Side-chain replacements in a minibinder for ribosomal RNA methyltransferase H

The target is ribosomal RNA large subunit methyltransferase H from Nitratidesulfovibrio vulgaris: MRTLRILAVGRIRTPFWQQAATHYMERIRHNCRLTETVVKDGGAALPPTARNADEGARLIAAMGPTDIVVCLDEHGRNMTSRDFAGFIERLTENATRTPCFVIGGAFGLDKSVLQRAEHKLALGPMTFPHEMARVVLLEQLYRADAILRGAPYHHD

The starting design is a 67-residue minibinder: SNYTDDEIEKILHRFLVQNGFSADDASKFFAWLKKEPDRFRDFSYLFLYFYFKNGGPSDEELKDILS

Predicted starting complex, target first:
């Protein structure tokens, strides 16, 4: 059973996105040990740079020594669903290390967090609202798991 | 669902824009979904289900979207 970690800024507040996220998390958890750690967002009063720095410090503090840090970043590596499945397989080969997907808040990730990344992942060619980025990541993780199990969910 | 793929895209495009996407980013998202078999269908039908479960568009909005 593969172990996967998500580390994200802020709770999903929009019911539509929350329901979609719960849907995929439940399905992933049939075959994977999936955990999600949520750190507090920086609050609306801070300018974007200061908010990112505050959120970044909280994300870094929540990282574990066995985490393989994979940051979601629009300038990161784009992958097909099959390439992403192969990536997940490689990152989970060693049971002593856990891929940790890091998702920023409303204004993205601080440079300090990006500097900790072993990998940078782009989910698409655009910047997603952060709640939607969580849902898209979860769908792609579910699809990757289905591909690796040989389940019929994904068709080339 | 009784909607065509084009109709589904129009409905969800409007929803995304109403919820903070630029029209350009919403269009880029659907272009990205269409690059792989089944991705568009699976995302769109799931999102459509949850959109309508949460009230969806009004009848007037739906007529405008699909006109």
């Amino acid at each position: 059973m593969r172990t996967l970690r998500i580390l994200a800024v802020g709770r999903i507040r929009t019911p539509f996105w929350q329901q979609a996220a719960t849907h995929y998390m439940e399905r992933i958890r049939h075959n994977c040990r999936l955990t999600e750690t949520v750190v507090k967002d920086g609050g609306a009063a801070l300018p974007p740079t200061a908010r990112n720095a505050d959120e970044g410090a909280r994300l870094i503090a929540a990282m574990g020594p066995t985490d393989i840090v994979v940051c979601l970043d629009e300038h990161g590596r784009n992958m097909t669903s099959r390439d992403f499945a192969g990536f997940i397989e490689r990152l989970t080969e060693n049971a002593t290390r856990t891929p940790c997907f890091v998702i920023g808040g409303a204004f993205g990730l601080d440079k300090s967090v990006l500097q900790r990344a072993e990998h940078k992942l782009a989910l698409g060619p655009m910047t997603f609202p952060h709640e939607m980025a969580r849902v898209v990541l979860l769908e792609q993780l579910y699809r990757a798991d289905a591909i690796l199990r040989g389940a019929p969910y994904h068709h080339d | 669902s009784n909607y065509t793929d084009d109709e589904i895209e129009k409905i969800l495009h409007r929803f995304l824009v109403q919820n903070g996407f630029s029209a350009d980013d919403a269009s880029k998202f659907f272009a990205w979904l269409k690059k792989e078999p089944d991705r568009f269908r699976d995302f769109s039908y799931l999102f459509l289900y949850f959109y309508f479960k949460n009230g969806g568009p009004s009848d007037e909005e739906l007529k405008d979207i699909l006109s």

The target site combines nonpolar helix residues (F16, W17, M132, V135, V136), a loop running from L123 to P129, and a polar region around S81, E139 and R143. All structures and binding outcomes here are model predictions, so experiments could tell a different story. Each round alters the current lead, meaning the best design so far, beginning with the starting sequence.

Binder F29, in helix 2, rests against target F128 and M132. Should F to Y at position 29 be avoided? Yes, predicted binding drops sharply, and F29 stays. The variant cannot be placed reliably on the target. Tyrosine adds only a hydroxyl, so the likely problem is burying a polar group among nonpolar neighbours.

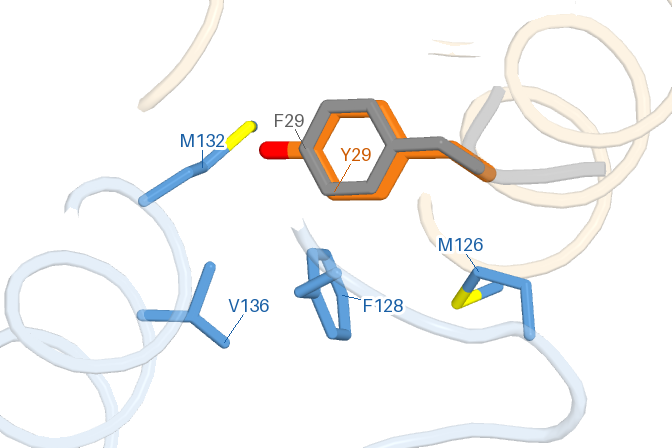
F to Y at position 29, with the old side chain gray, the new one orange, and target M126, F128, M132 and V136 blue. In every panel, a dashed line is a polar contact in that particular model; a bond that most other predictions lack is treated as absent in the text.

The next round combines F to M at position 21, K to F at position 28 and F to L at position 50. Binder F21 touches target P129 and M132, K28 touches M126, and F50 covers F16, Q19, A20 and H23. What would you expect this to do to binding? Probably strengthen it greatly, by the prediction, and the variant becomes the current lead. Binder M21 adds target F128, F28 stays on M126, and L50 gives up only H23. Flexible methionine may fit the target loop better, though no replacement can be credited alone.

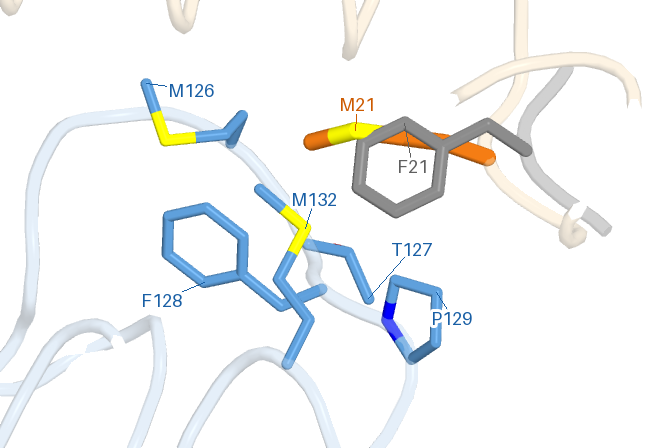
F to M at position 21, beside target F128, P129 and M132.

Is the binder improved by W to Y at position 32, E to D at position 36 and K to S at position 53? Its W32 spans target L123 through M126, V136 and Q140, E36 hydrogen-bonds to S81, and K53 grazes Q19. It appears not; predicted binding is far worse, and the current lead stands. Binder Y32 reaches only target P125 and M126, D36 switches to R143 and H154, and S53 makes no lasting contact. Binder D42 also loses its salt bridge to target R143. Any of these changes could contribute.

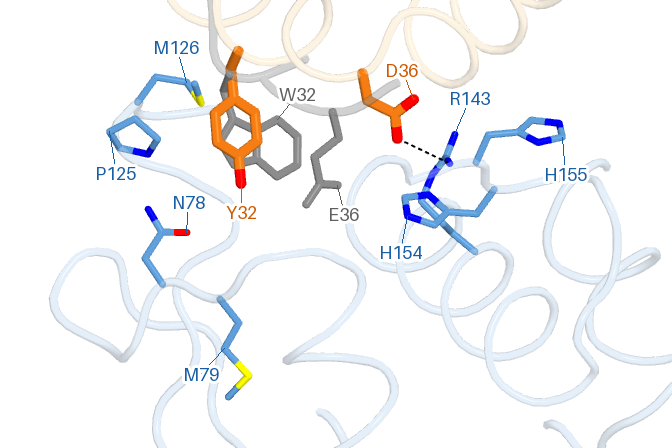
W to Y at position 32 and E to D at position 36, with target P125, M126, R143 and H154.

Binder F15, in helix 1, lies against target F16. Would you expect F to R at position 15 to loosen the binder's hold? Yes, the modelled hold loosens greatly, so F15 is kept. Arginine only brushes the target ring, suggesting that a charged chain covers it poorly.

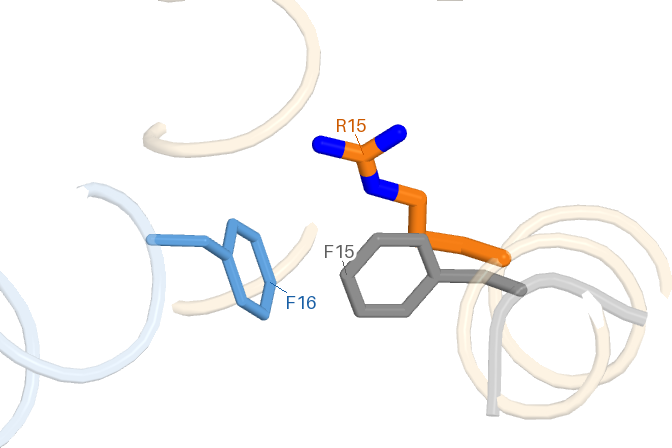
F to R at position 15, next to target F16.

Binder F43, in helix 3, contacts target V136 and E139. Is F to M at position 43 affinity-enhancing, affinity-reducing or neutral? It is predicted to be strongly enhancing, and M43 joins the current lead. Methionine retains only target E139, against which binder R39 now also packs. A slimmer, flexible side chain may let its neighbours settle better.

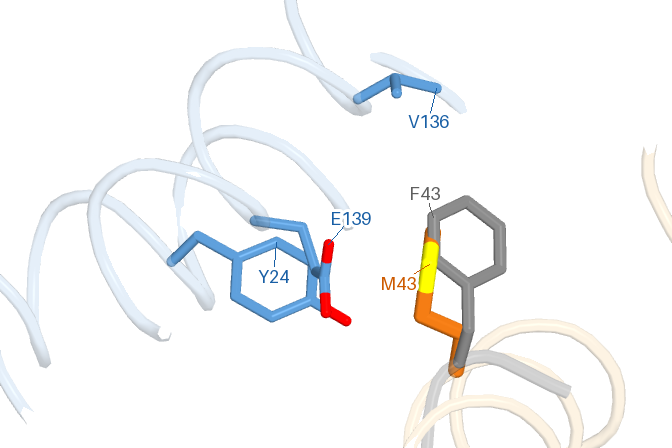
F to M at position 43, among target Y24, V136 and E139.

Binder D25, in helix 2, touches target M126. How does D to M at position 25 affect the thermodynamic favourability of binding? Computed favourability goes down, and D25 remains. Methionine adds target F128, but binder L16, M21 and F29 lose contact with target M132, F128 and M126, respectively. The longer chain may compete with existing packing.

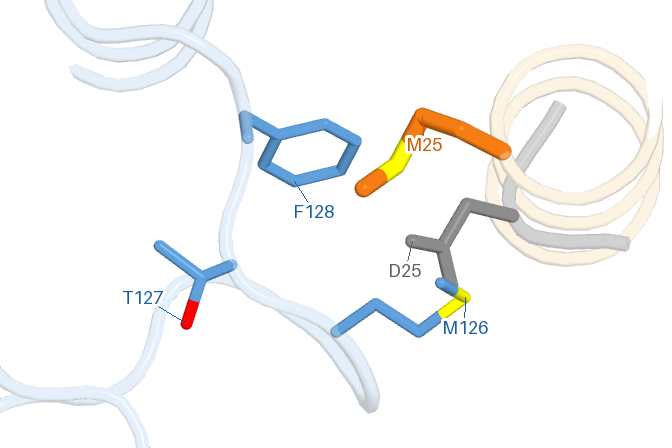
D to M at position 25, with target M126, T127 and F128.

Consider F to A at position 29, R to E at position 39 and L to F at position 46. Binder F29 meets target M126, F128 and M132; R39 pairs with E139 and hydrogen-bonds to Q140, close to the similarly charged R143; L46 touches H23 and Y24. Should this combination be avoided? Yes, predicted binding falls steeply, and it is set aside. Binder A29 keeps only target M126, E39 contacts S81 and R143, and F46 adds A20. The missing ring at position 29 and the lost salt bridge are both plausible causes.

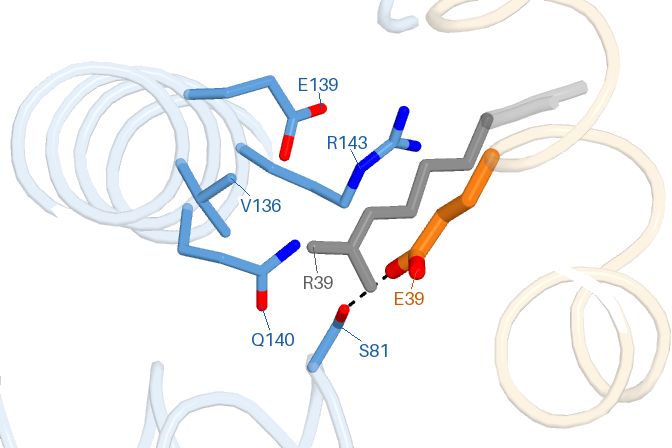
R to E at position 39, with target S81, E139, Q140 and R143.

What would you expect from F to E at position 29, replacing the ring that lies against target M126, F128 and M132? Much weaker binding is predicted, so the current lead is unchanged. Glutamate hydrogen-bonds to the target's M126 backbone but loses M132, and the binder shifts. That bond probably cannot repay the cost of putting a charge in nonpolar surroundings.

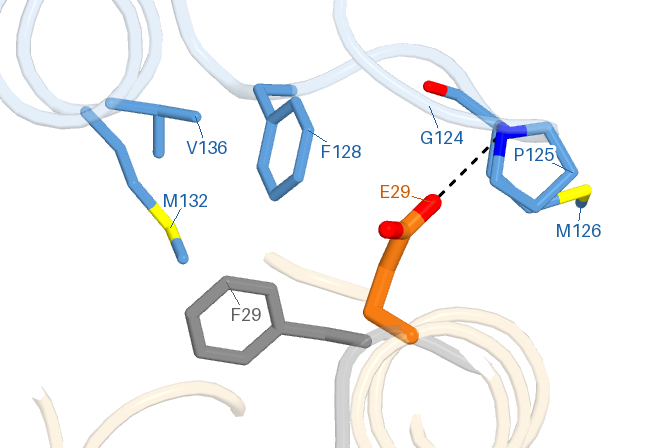
F to E at position 29, with target M126, F128 and M132.

Is the binder improved by D to N at position 25, W to S at position 32 and E to D at position 36? Its D25 touches target M126, W32 covers L123 through M126 and V136, and E36 bonds to S81 and R143. It appears not; predicted binding is about the same, and the current lead is retained. Binder N25 adds a hydrogen bond to target T127, S32 only skims M126, and D36 keeps the R143 salt bridge. Either tryptophan matters less than its broad contact suggests, or another replacement compensates.

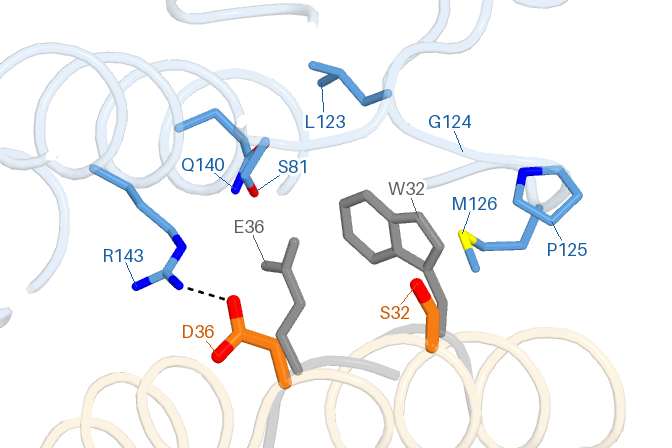
W to S at position 32 and E to D at position 36, with target S81, L123 through M126 and R143.

Binder D38 contacts target H155, L46 lies on H23 and Y24, and N54 hydrogen-bonds to Q19. Would D to L at position 38, L to H at position 46 and N to D at position 54 loosen the hold? Yes, the predicted hold is far looser, and none is carried forward. Binder H46 gains a hydrogen bond to target Y24, but L38 merely grazes R143 and D54 has no stable partner. The binder moves, and its L16 leaves target W17 and M132, so disturbed nonpolar packing may outweigh the new bond.

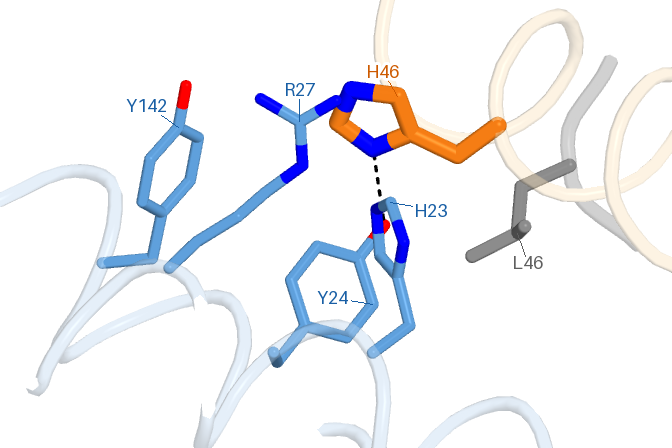
L to H at position 46, near target H23, Y24, R27 and Y142.

Take N to S at position 19, F to I at position 29 and F to I at position 47. Binder N19 brushes target P129, F29 meets M126, F128 and M132, and F47 sits against F16, W17 and V135. How would you classify the effect on affinity? It is predicted to be strongly reducing, leaving the current lead in place. No reliable bound arrangement emerges, so contacts offer no explanation, though branched isoleucines may fill the rings' spaces poorly.

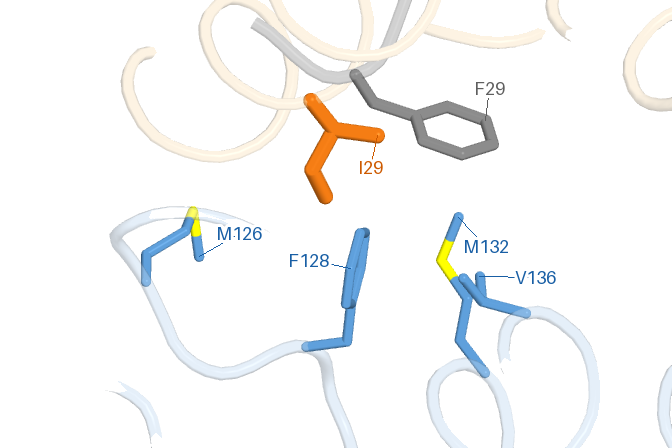
F to I at position 29, with target M126, F128, M132 and V136.

How does binding favourability respond to E to D at position 36, F to Y at position 47 and L to Y at position 50? Binder E36 engages target S81 and R143, F47 touches F16, W17 and V135, and L50 touches F16, Q19 and A20. Computed favourability falls a long way, and the variant is dropped. Binder D36 exchanges target S81 for H154, while both tyrosines keep the old partners. The contacts explain little; buried hydroxyls or crowding are possibilities.

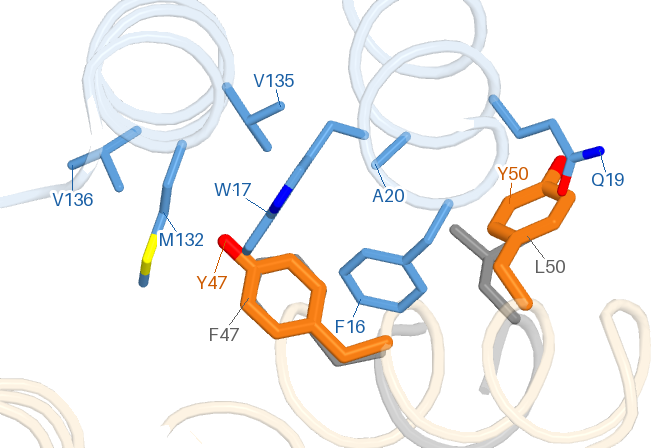
F to Y at position 47 and L to Y at position 50, with target F16, W17, Q19, A20 and V135.

Should F to L at position 15, E to D at position 36 and L to Y at position 46 be avoided as a set? Binder F15 meets target F16, E36 bonds to S81 and R143, and L46 touches H23 and Y24. Yes, modelled binding is far weaker, and the current lead holds. Binder L15 still touches target F16, D36 again swaps S81 for H154, and Y46 trades Y24 for A20. Because D36 also appears in a neutral variant, altered packing at 15 or 46 seems the likelier cause.

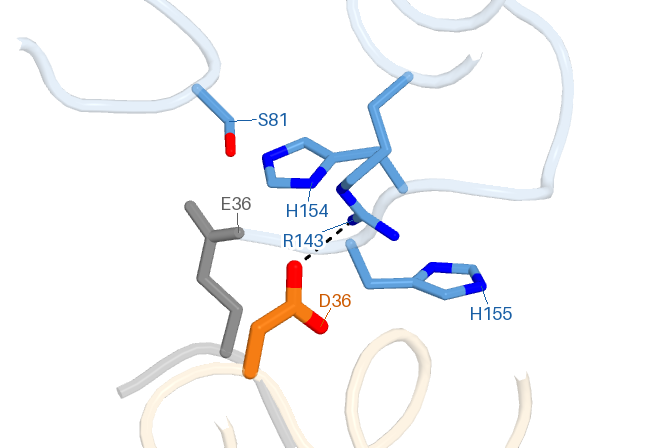
E to D at position 36, with target S81, R143, H154 and H155.

Binder R14 has no consistent target contact, N19 grazes target P129, and F28 rests on target M126. What would you expect from R to F at position 14, N to Q at position 19 and F to K at position 28? Stronger binding is predicted, and all three enter the current lead. Binder Q19 packs against and hydrogen-bonds to target W17, K28 still touches M126, and F14 finds no steady partner. Glutamine's extra reach is a plausible explanation, although this round does not isolate it.

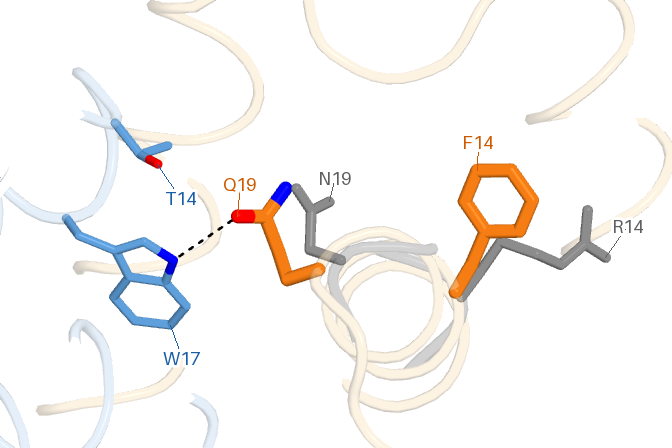
N to Q at position 19 and R to F at position 14, with target T14 and W17.

Is the binder improved by L to P at position 16, D to L at position 38 and D to L at position 42? Its L16 contacts target W17 and M132, D38 skims R143 and Y153, and D42 hydrogen-bonds to Y24 and Y153. It appears not; predicted binding worsens greatly, and the current lead stays. The variant has no dependable placement. Proline may disrupt helix 1, and leucine cannot make aspartate's side-chain hydrogen bonds.

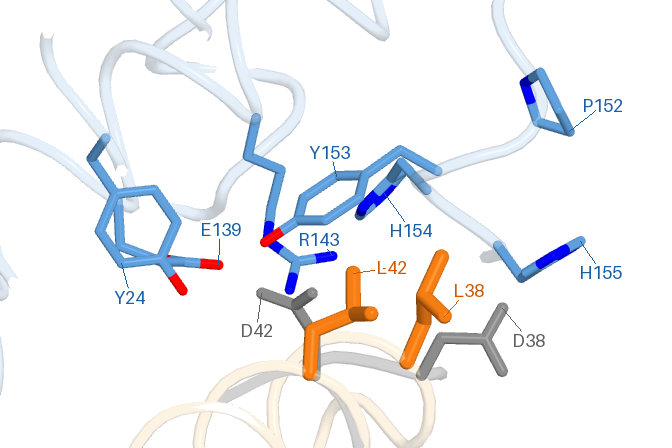
D to L at positions 38 and 42, with target Y24, E139, R143 and Y153.

Binder N2, Y45 and D64, in the opening loop, helix 3 and helix 4, make no lasting target contact. Would N to G at position 2, Y to H at position 45 and D to A at position 64 loosen the hold? No, the predicted hold is about the same, and the current lead is kept. The new residues also lack steady partners, which probably explains the tolerance.

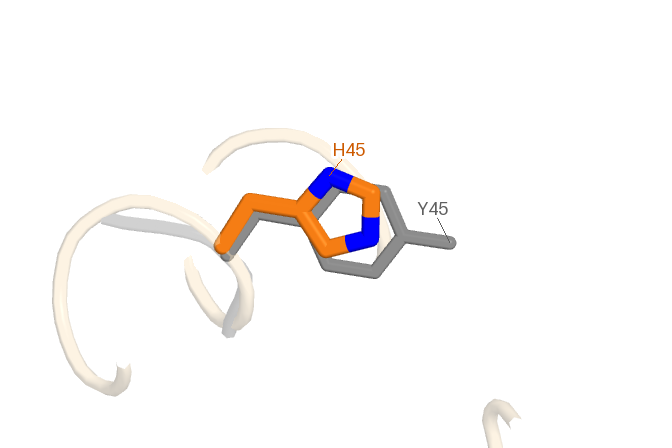
Y to H at position 45, with no target residue near enough to draw.

The best design overall is predicted to bind far better than the start, differing from it by F14, Q19, M21, M43 and L50: SNYTDDEIEKILHFFLVQQGMSADDASKFFAWLKKEPDRFRDMSYLFLYLYFKNGGPSDEELKDILS

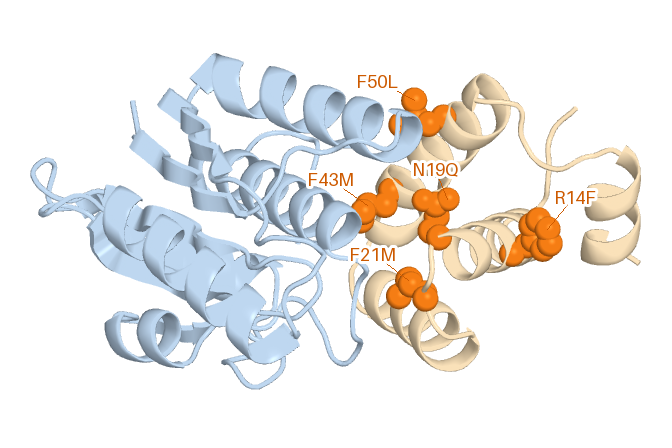
The whole final complex, with the target pale blue, the binder pale orange, and side chains that differ from the start as orange spheres.

The predictions favour a closely fitted nonpolar centre. Binder position 29 is the clearest case, preferring phenylalanine against target M126, F128 and M132. Phenylalanine at 15 suits target F16 far better than arginine, while methionine beats phenylalanine at 43. With less direct evidence, they favour binder L16, F47 and L50 around target F16 and W17, M21 on the target loop, and L46 against target H23 and Y24.

Around that centre, the favoured design supplies polar partners: binder Q19 for target W17, R39 for target E139, D42 for target Y24 and Y153, and N54 for target Q19. Binder positions 2, 45 and 64 appear tolerant, and 28, 32 and 36 can vary in some combinations. The predictions argue against a hydroxyl or negative charge at 29, arginine at 15 and methionine at 25, and more tentatively against proline in helix 1 or tyrosine at 46, 47 and 50. They favour side chains that fit with their neighbours over those that simply touch more of the target.